Nanobody recognition of a 2'-5' RNA ligase family protein

The target was a 2'-5' RNA ligase family protein from Bacteria candidate phyla.

Target sequence: MAFAVELALDRESAGAVRALWRRMAEAGIRFMAESGAGPHLSLAIWDRLSIEHAIAEVTTLAAATPPVPVTFTEVRAFGAEVVYLACEPSSRLVELQRLVQARFASFGDGPWEHYKPTAWVPHCTLAMDLGPATAATALAVAATLPLPLSSRLDRMAVVQFRPVRERYSQPLSGR

Starting nanobody, numbered sequentially along the chain: QVQLQESGGGLVQPGGSLRLSCAASGTLFSLIVSGWYRQAPGKERELVASIRGSTYAIYAESVEGRFTISRDNVKNTLYLQMNSLKPEDTAMYYCRDDFSGSWGQGTQVTVSS

Structure prediction before any mutation:
């Protein structure tokens, strides 16, 4: 079991991503559509996390943070296994990611190495659980999403996965 | 659950090379986000290298340029090519699958003259 702190895509852009997840599922690539997740960008993942401390800190951070604008500009892949929407991170997004890591430093076991600030690749997942044959299909389906896709990341959540369960969520309501 | 088995350790002279392997079995998603860690006697376990997918890798500063992590997604196997080995690389080497949180039992690497 692992835990993420995530930013949710706004309703309109989340709708576009969910529609793409449905098209993936129609092509036999069902992981995201069946996961129970909403469209999101993960700031960090921990193997263990104090949910009580995480909830308190998300409450504080979300109240102090305005919604974060992002633009997803291209479809990329982590090898042949994951297809994702890439964004160019703004300084606001980078600083928020660093702040979350600093504030959560004593709350758990992590973050995962690929979420440390020097290694982090911000993204929104379009497809997972791919192999060579399905990766080509996933890329073809992903190409049907008009880009660039603008979003405002407007909620911060603590999410458990395996299984996916949102433990806490707050709107980004700063200023 | 993911079962992980390391192999390829051994005794080698300084400047030598070894290739470690970590075979995953038991479930899907194995080694998509995965890495090699090491623990020398009396020290904390530390990151050596981690890879996301088959292409995006990060390395500890102490091994960068000498070690190469790679993954074969068909065989579901994680590799660590270790070149220019030094006595300070002596440790038990473990693979980890981040997504499952599973660890292997380790393979010993000993670098001595």
């Amino acid at each position: 079991m692992a835990f993420a702190v995530e930013l949710a895509l706004d309703r309109e852009s989340a709708g576009a991503v969910r529609a793409l997840w449905r098209r993936m599922a129609e092509a036999g690539i069902r992981f995201m559509a069946e996961s129970g997740a909403g469209p999101h960008l993960s700031l960090a993942i921990w193997d263990r996390l104090s949910i009580e401390h995480a909830i308190a800190e998300v409450t504080t951070l979300a109240a102090a943070t305005p919604p974060v604008p992002v633009t997803f500009t291209e479809v990329r892949a982590f090898g042949a296994e994951v297809v994702y929407l890439a964004c160019e991170p703004s300084s606001r997004l980078v600083e928020l990611q660093r702040l979350v890591q600093a504030r959560f430093a004593s709350f758990g076991d992590g973050p995962w190495e690929h979420y440390k600030p020097t290694a982090w690749v911000p993204h929104c997942t379009l497809a997972m659980d791919l192999g060579p044959a399905t990766a080509a299909t996933a890329l073809a389906v992903a190409a049907t999403l008009p880009l660039p896709l603008s979003s405002r990341l407007d909620r911060m959540a603590v999410v458990q996965f395996r299984p996916v369960r949102e433990r806490y969520s707050q709107p980004l309501s700063g200023r | 659950q993911v079962q992980l088995q390391e192999s390829g350790g051994g005794l080698v002279q300084p400047g030598g090379s070894l290739r470690l392997s970590c075979a995953a079995s038991g479930t899907l998603f194995s080694l998509i986000v995965s890495g090699w860690y090491r623990q020398a006697p009396g020290k904390e376990r530390e990151l050596v290298a981690s890879i996301r997918g088959s292409t995006y890798a990060i390395y500890a500063e102490s091994v960068e340029g000498r070690f190469t992590i790679s993954r074969d997604n068909v065989k579901n196997t994680l590799y660590l090519q270790m070149n220019s080995l030094k006595p300070e690389d002596t440790a038990m080497y473990y693979c980890r699958d981040d997504f499952s949180g599973s660890w292997g039992q380790g393979t010993q690497v000993t670098v001595s003259s």

All structures and effects on binding described here were predicted computationally, and none was measured.

The I58H variant, mutated in the binder's CDR2, was predicted to bind the target worse than the starting design, which remained the baseline. Isoleucine had rested against target E113 and A119. Histidine could not be placed reliably, so the structural cause was unclear.

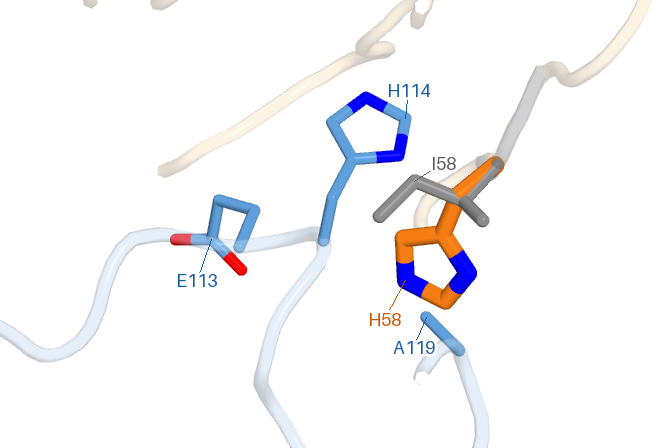
I58H, with the variant laid onto the earlier pose, showing the old side chain in gray, the new one in orange and target E113, H114 and A119 in blue. The close-ups each come from a single predicted structure, whose polar contacts are dashed; the text counts only contacts that most of the models share.

Predicted binding strength for the R52F variant, also in CDR2, was far higher than for the baseline. Both side chains lay against target F78 and H114, but an uncharged ring probably suited this aromatic surface better than arginine did. Nearby, binder S54 gained a hydrogen bond to target E81, while binder T55 settled against target G79 and hydrogen-bonded to its backbone. R52F was carried forward as the new baseline.

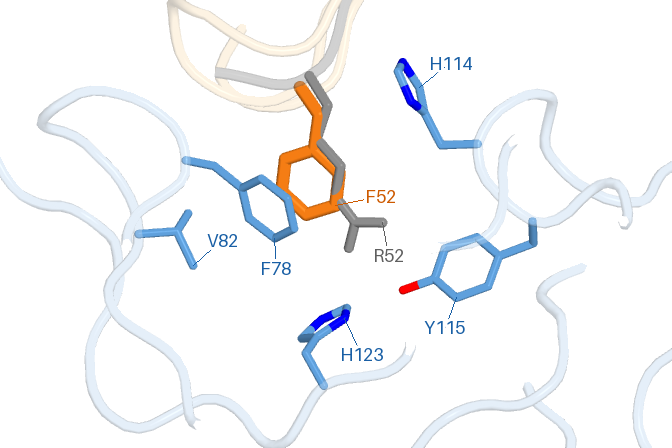
R52F with target F78, V82, H114, Y115 and H123.

For the G53A variant, at the next CDR2 position, the computed affinity declined sharply. Glycine had only grazed target F78 and E81. Alanine made fuller contact with them, and binder V33 and F52 gained interactions too, but binder S54 lost a hydrogen bond to E81. The added methyl group may have disturbed the loop geometry that this bond required.

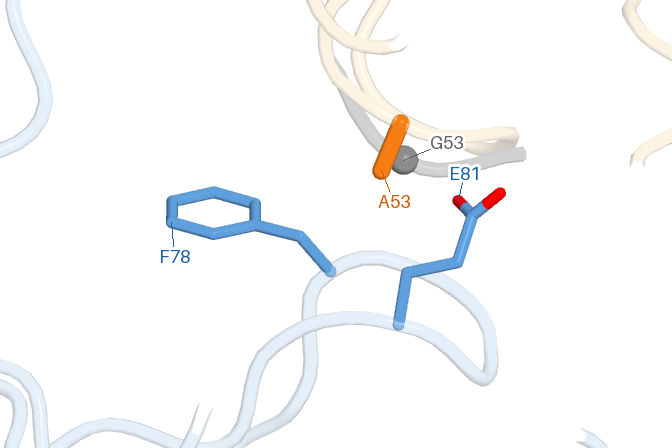
G53A beside target F78 and E81.

The Y56R variant in CDR2 was expected to bind far worse than the baseline. Tyrosine had fitted against target F78, H114 and V121 and hydrogen-bonded to the backbone of A119. The arginine's position was too uncertain to interpret, although the loss of a ring from this largely aromatic and nonpolar patch was a plausible cost.

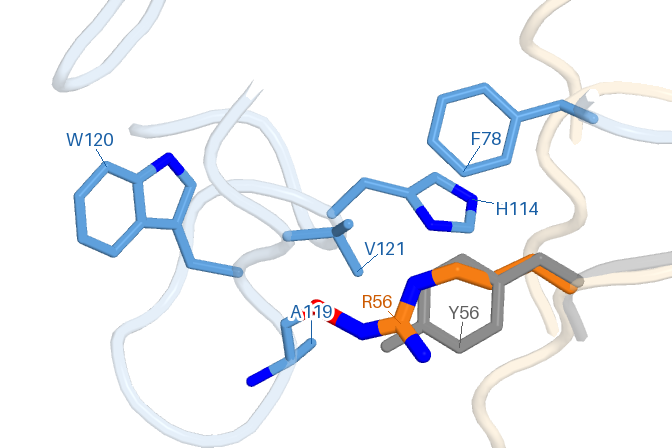
Y56R with target F78, H114, A119, W120 and V121.

Modelled binding for the S54N variant in CDR2 was much weaker than for the baseline. Serine had hydrogen-bonded to target E81 through both its backbone and its hydroxyl group. Asparagine merely brushed target G79 and E81, and binder T55 lost its packing against G79. Polarity alone was apparently insufficient where the short reach of serine had matched the carboxylate.

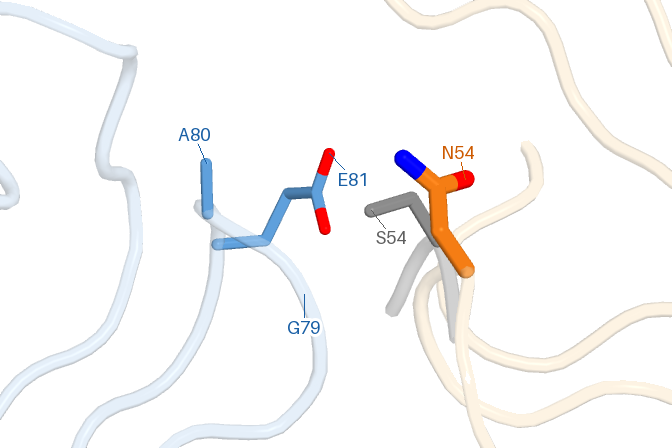
S54N beside target G79, A80 and E81.

For the F29S variant in CDR1, the predicted affinity held steady. Phenylalanine had leaned on target D129, whereas serine formed a backbone hydrogen bond to that residue. One interaction may have offset the other, and the baseline kept its phenylalanine.

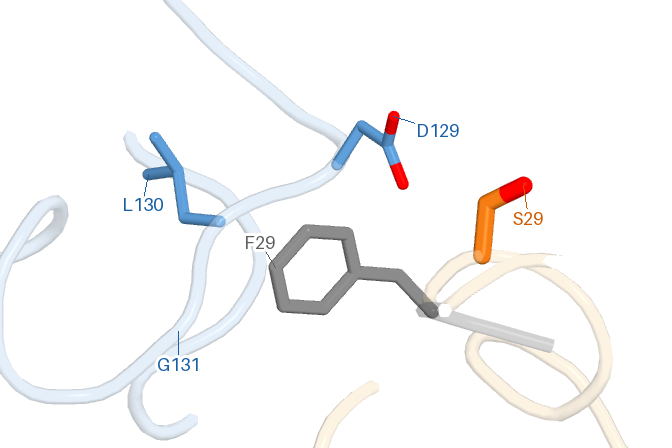
F29S with target D129, L130 and G131.

The D98R variant in CDR3 was predicted to bind better than the baseline. Aspartate had touched target W112. Arginine preserved that contact and added salt bridges to target D47 and E113, so the gain probably came from replacing a negative charge with a positive one near these acids. Binder framework residue Y37 also gained packing and a hydrogen bond with E113, and binder V33 reached W112, although binder S50 and I51 gave up some contact with target H114. D98R joined R52F in the baseline.

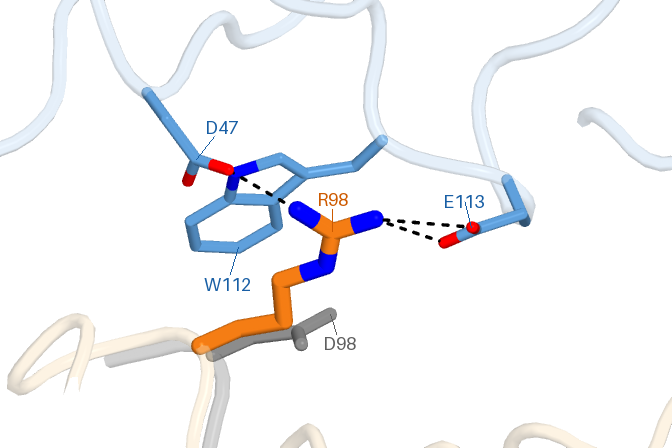
D98R with target D47, W112 and E113.

Computed binding strength for the Y56R variant, now made on R52F+D98R, was lower than for that baseline. Arginine retained the tyrosine's contacts with target F78 and V121 and its hydrogen bond to the A119 backbone, but no longer lay against H114. This suggested that the ring's fit against the target histidine mattered.

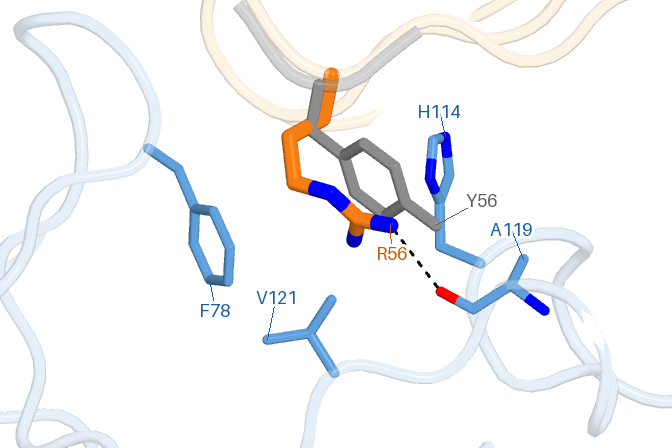
Y56R with target F78, H114, A119 and V121.

For the F29S variant on the same baseline, the expected affinity was essentially unchanged. Here phenylalanine had rested on target F31 and R162, while serine touched target D129 and made a backbone hydrogen bond to it. The position seemed able to engage the target in either way, and the mutation was not kept.

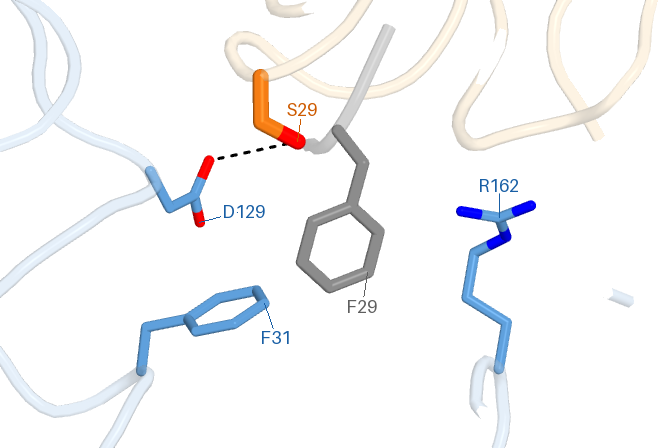
F29S with target F31, D129 and R162.

The R98L variant in CDR3 was modelled as binding far worse than the baseline. Leucine still met target W112 but could not form the salt bridges to D47 and E113, and binder Y37 lost its packing and hydrogen bond with E113. A new contact between binder F99 and target F161 did not compensate. A purely nonpolar side chain appeared poorly matched to these acidic surroundings.

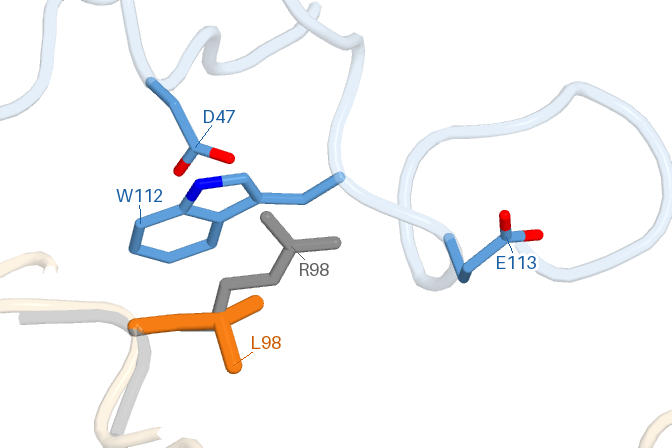
R98L with target D47, W112 and E113.

Predicted binding for the R98T variant was weaker than for the baseline. Threonine likewise kept the contact with target W112 and gave up the salt bridges. Binder Y37 lost its packing against target E113 but retained the hydrogen bond, which may partly explain why the penalty was milder than with leucine.

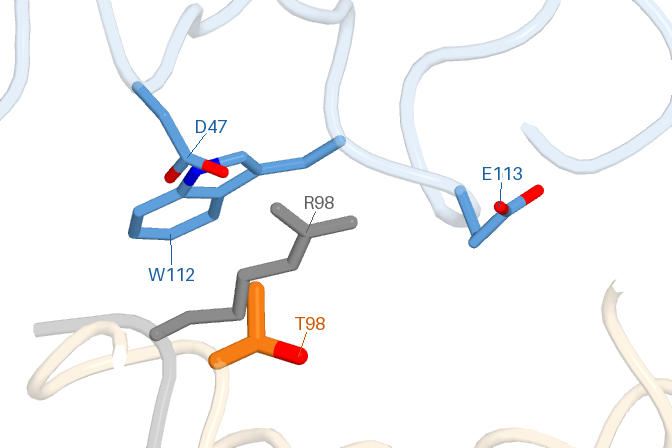
R98T with target D47, W112 and E113.

For the S54R variant in CDR2, the computed affinity fell steeply. Although arginine might in principle have paired with target E81, it only skimmed that residue and G79. The serine's hydrogen bonds disappeared, as did the packing of binder T55 against G79, while binder Y56 gained contact with target A119. As with asparagine, a longer side chain seemed unable to reproduce the close fit of serine.

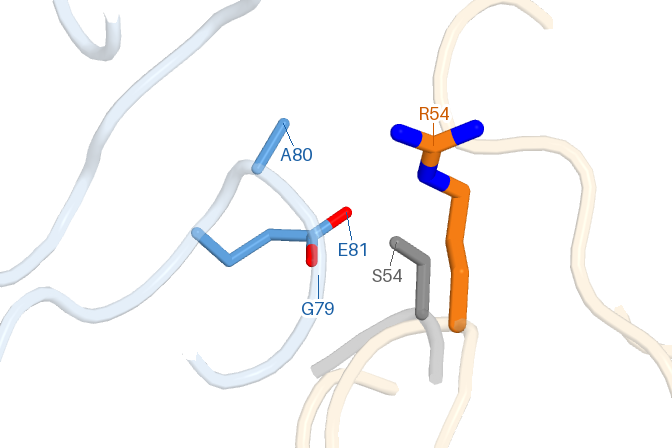
S54R beside target G79, A80 and E81.

The F29D variant in CDR1 was predicted to bind worse than the baseline. The ring's contacts with target F31 and R162 vanished, and aspartate found no lasting partner. Elsewhere, binder F99 reached R162 and binder Y37 lost its packing against target E113. Since serine had been tolerated, removal of the ring was unlikely to be the whole cause, and repulsion from target D129 may have prevented a replacement contact.

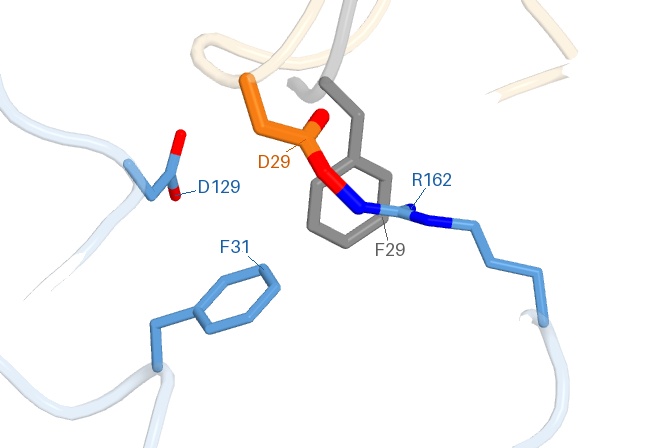
F29D with target F31, D129 and R162.

Expected binding strength for the R98H variant in CDR3 was lower than for the baseline. Histidine stayed against target W112 and hydrogen-bonded to D47, but the salt bridges were lost, along with the interactions of binder Y37 with target E113. Being shorter and mostly neutral, histidine probably could not span the acidic residues as arginine had.

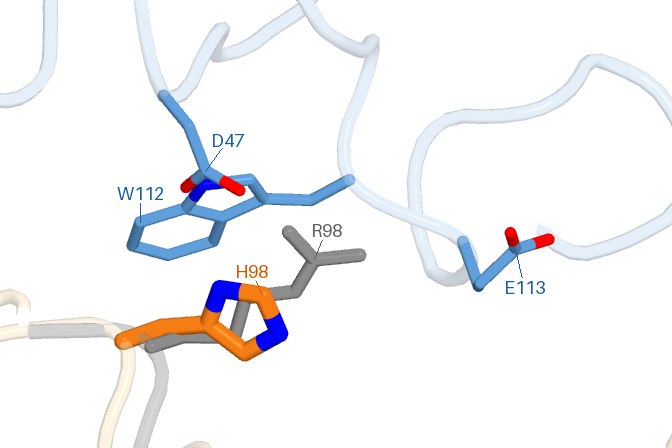
R98H with target D47, W112 and E113.

For the F52W variant in CDR2, the modelled affinity declined. Tryptophan kept the contacts with target F78 and H114 and extended to Y115 and H123, and binder Y56 and F99 also gained interactions. However, packing was lost between binder I58 and target A119, and between binder Y37 and target E113. The contacts did not clearly explain the result, though the larger ring may have shifted the binder's seating.

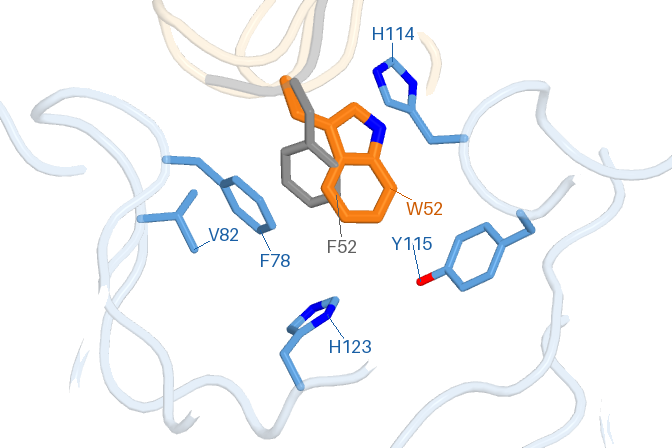
F52W with target F78, V82, H114, Y115 and H123.

The I58K variant in CDR2 was predicted to bind far worse than the baseline. Isoleucine had nestled against target E113, H114 and A119, whereas lysine touched only E113 and formed no salt bridge with it. Binder Y37 lost its hold on E113, and binder S50 its hydrogen bond to H114. New contacts from binder I32, R96 and F99 did not make up the difference. Together with the histidine result, this suggested a preference for a compact nonpolar side chain.

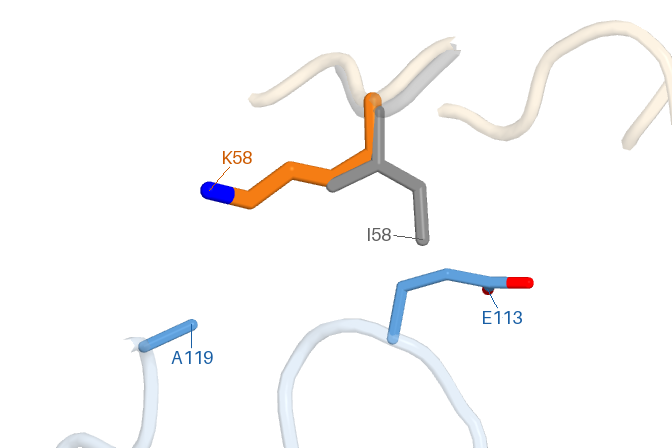
I58K, with the old binder laid onto the new pose, beside target E113 and A119.

The best design overall was R52F+D98R. It was predicted to bind far better than the starting nanobody, and its interface was modelled with moderate confidence.

Final sequence: QVQLQESGGGLVQPGGSLRLSCAASGTLFSLIVSGWYRQAPGKERELVASIFGSTYAIYAESVEGRFTISRDNVKNTLYLQMNSLKPEDTAMYYCRDRFSGSWGQGTQVTVSS

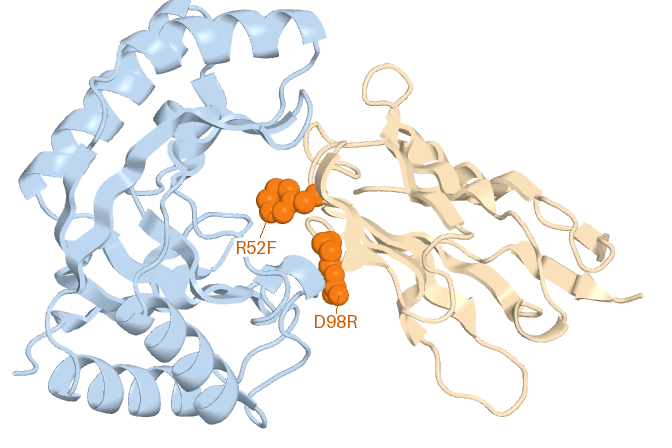
The final complex, with the target in pale blue, the binder in pale orange and the R52F+D98R side chains as orange spheres.

Against this target, the predictions favored aromatic and nonpolar CDR2 side chains over the patch formed by target F78, H114, A119 and V121: phenylalanine at binder position 52, tyrosine at 56 and isoleucine at 58. They favored small residues beside target E81, with glycine at binder position 53 and a hydrogen-bonding serine at 54. In CDR3 they favored arginine at 98, lying against target W112 and pairing with D47 and E113. Binder Y37, R71, N73 and R96 also engaged the target's acidic residues, but their importance was not tested by mutation.

The predictions disfavored positive charge at binder positions 52, 56 and 58, tryptophan at 52, histidine at 58, added bulk at 53 or 54, and every alternative to arginine tried at 98. Position 29 accepted phenylalanine or serine, but aspartate carried a penalty. Extra contacts or a nominally complementary charge brought no predicted benefit when they came at the expense of the close fit of CDR2.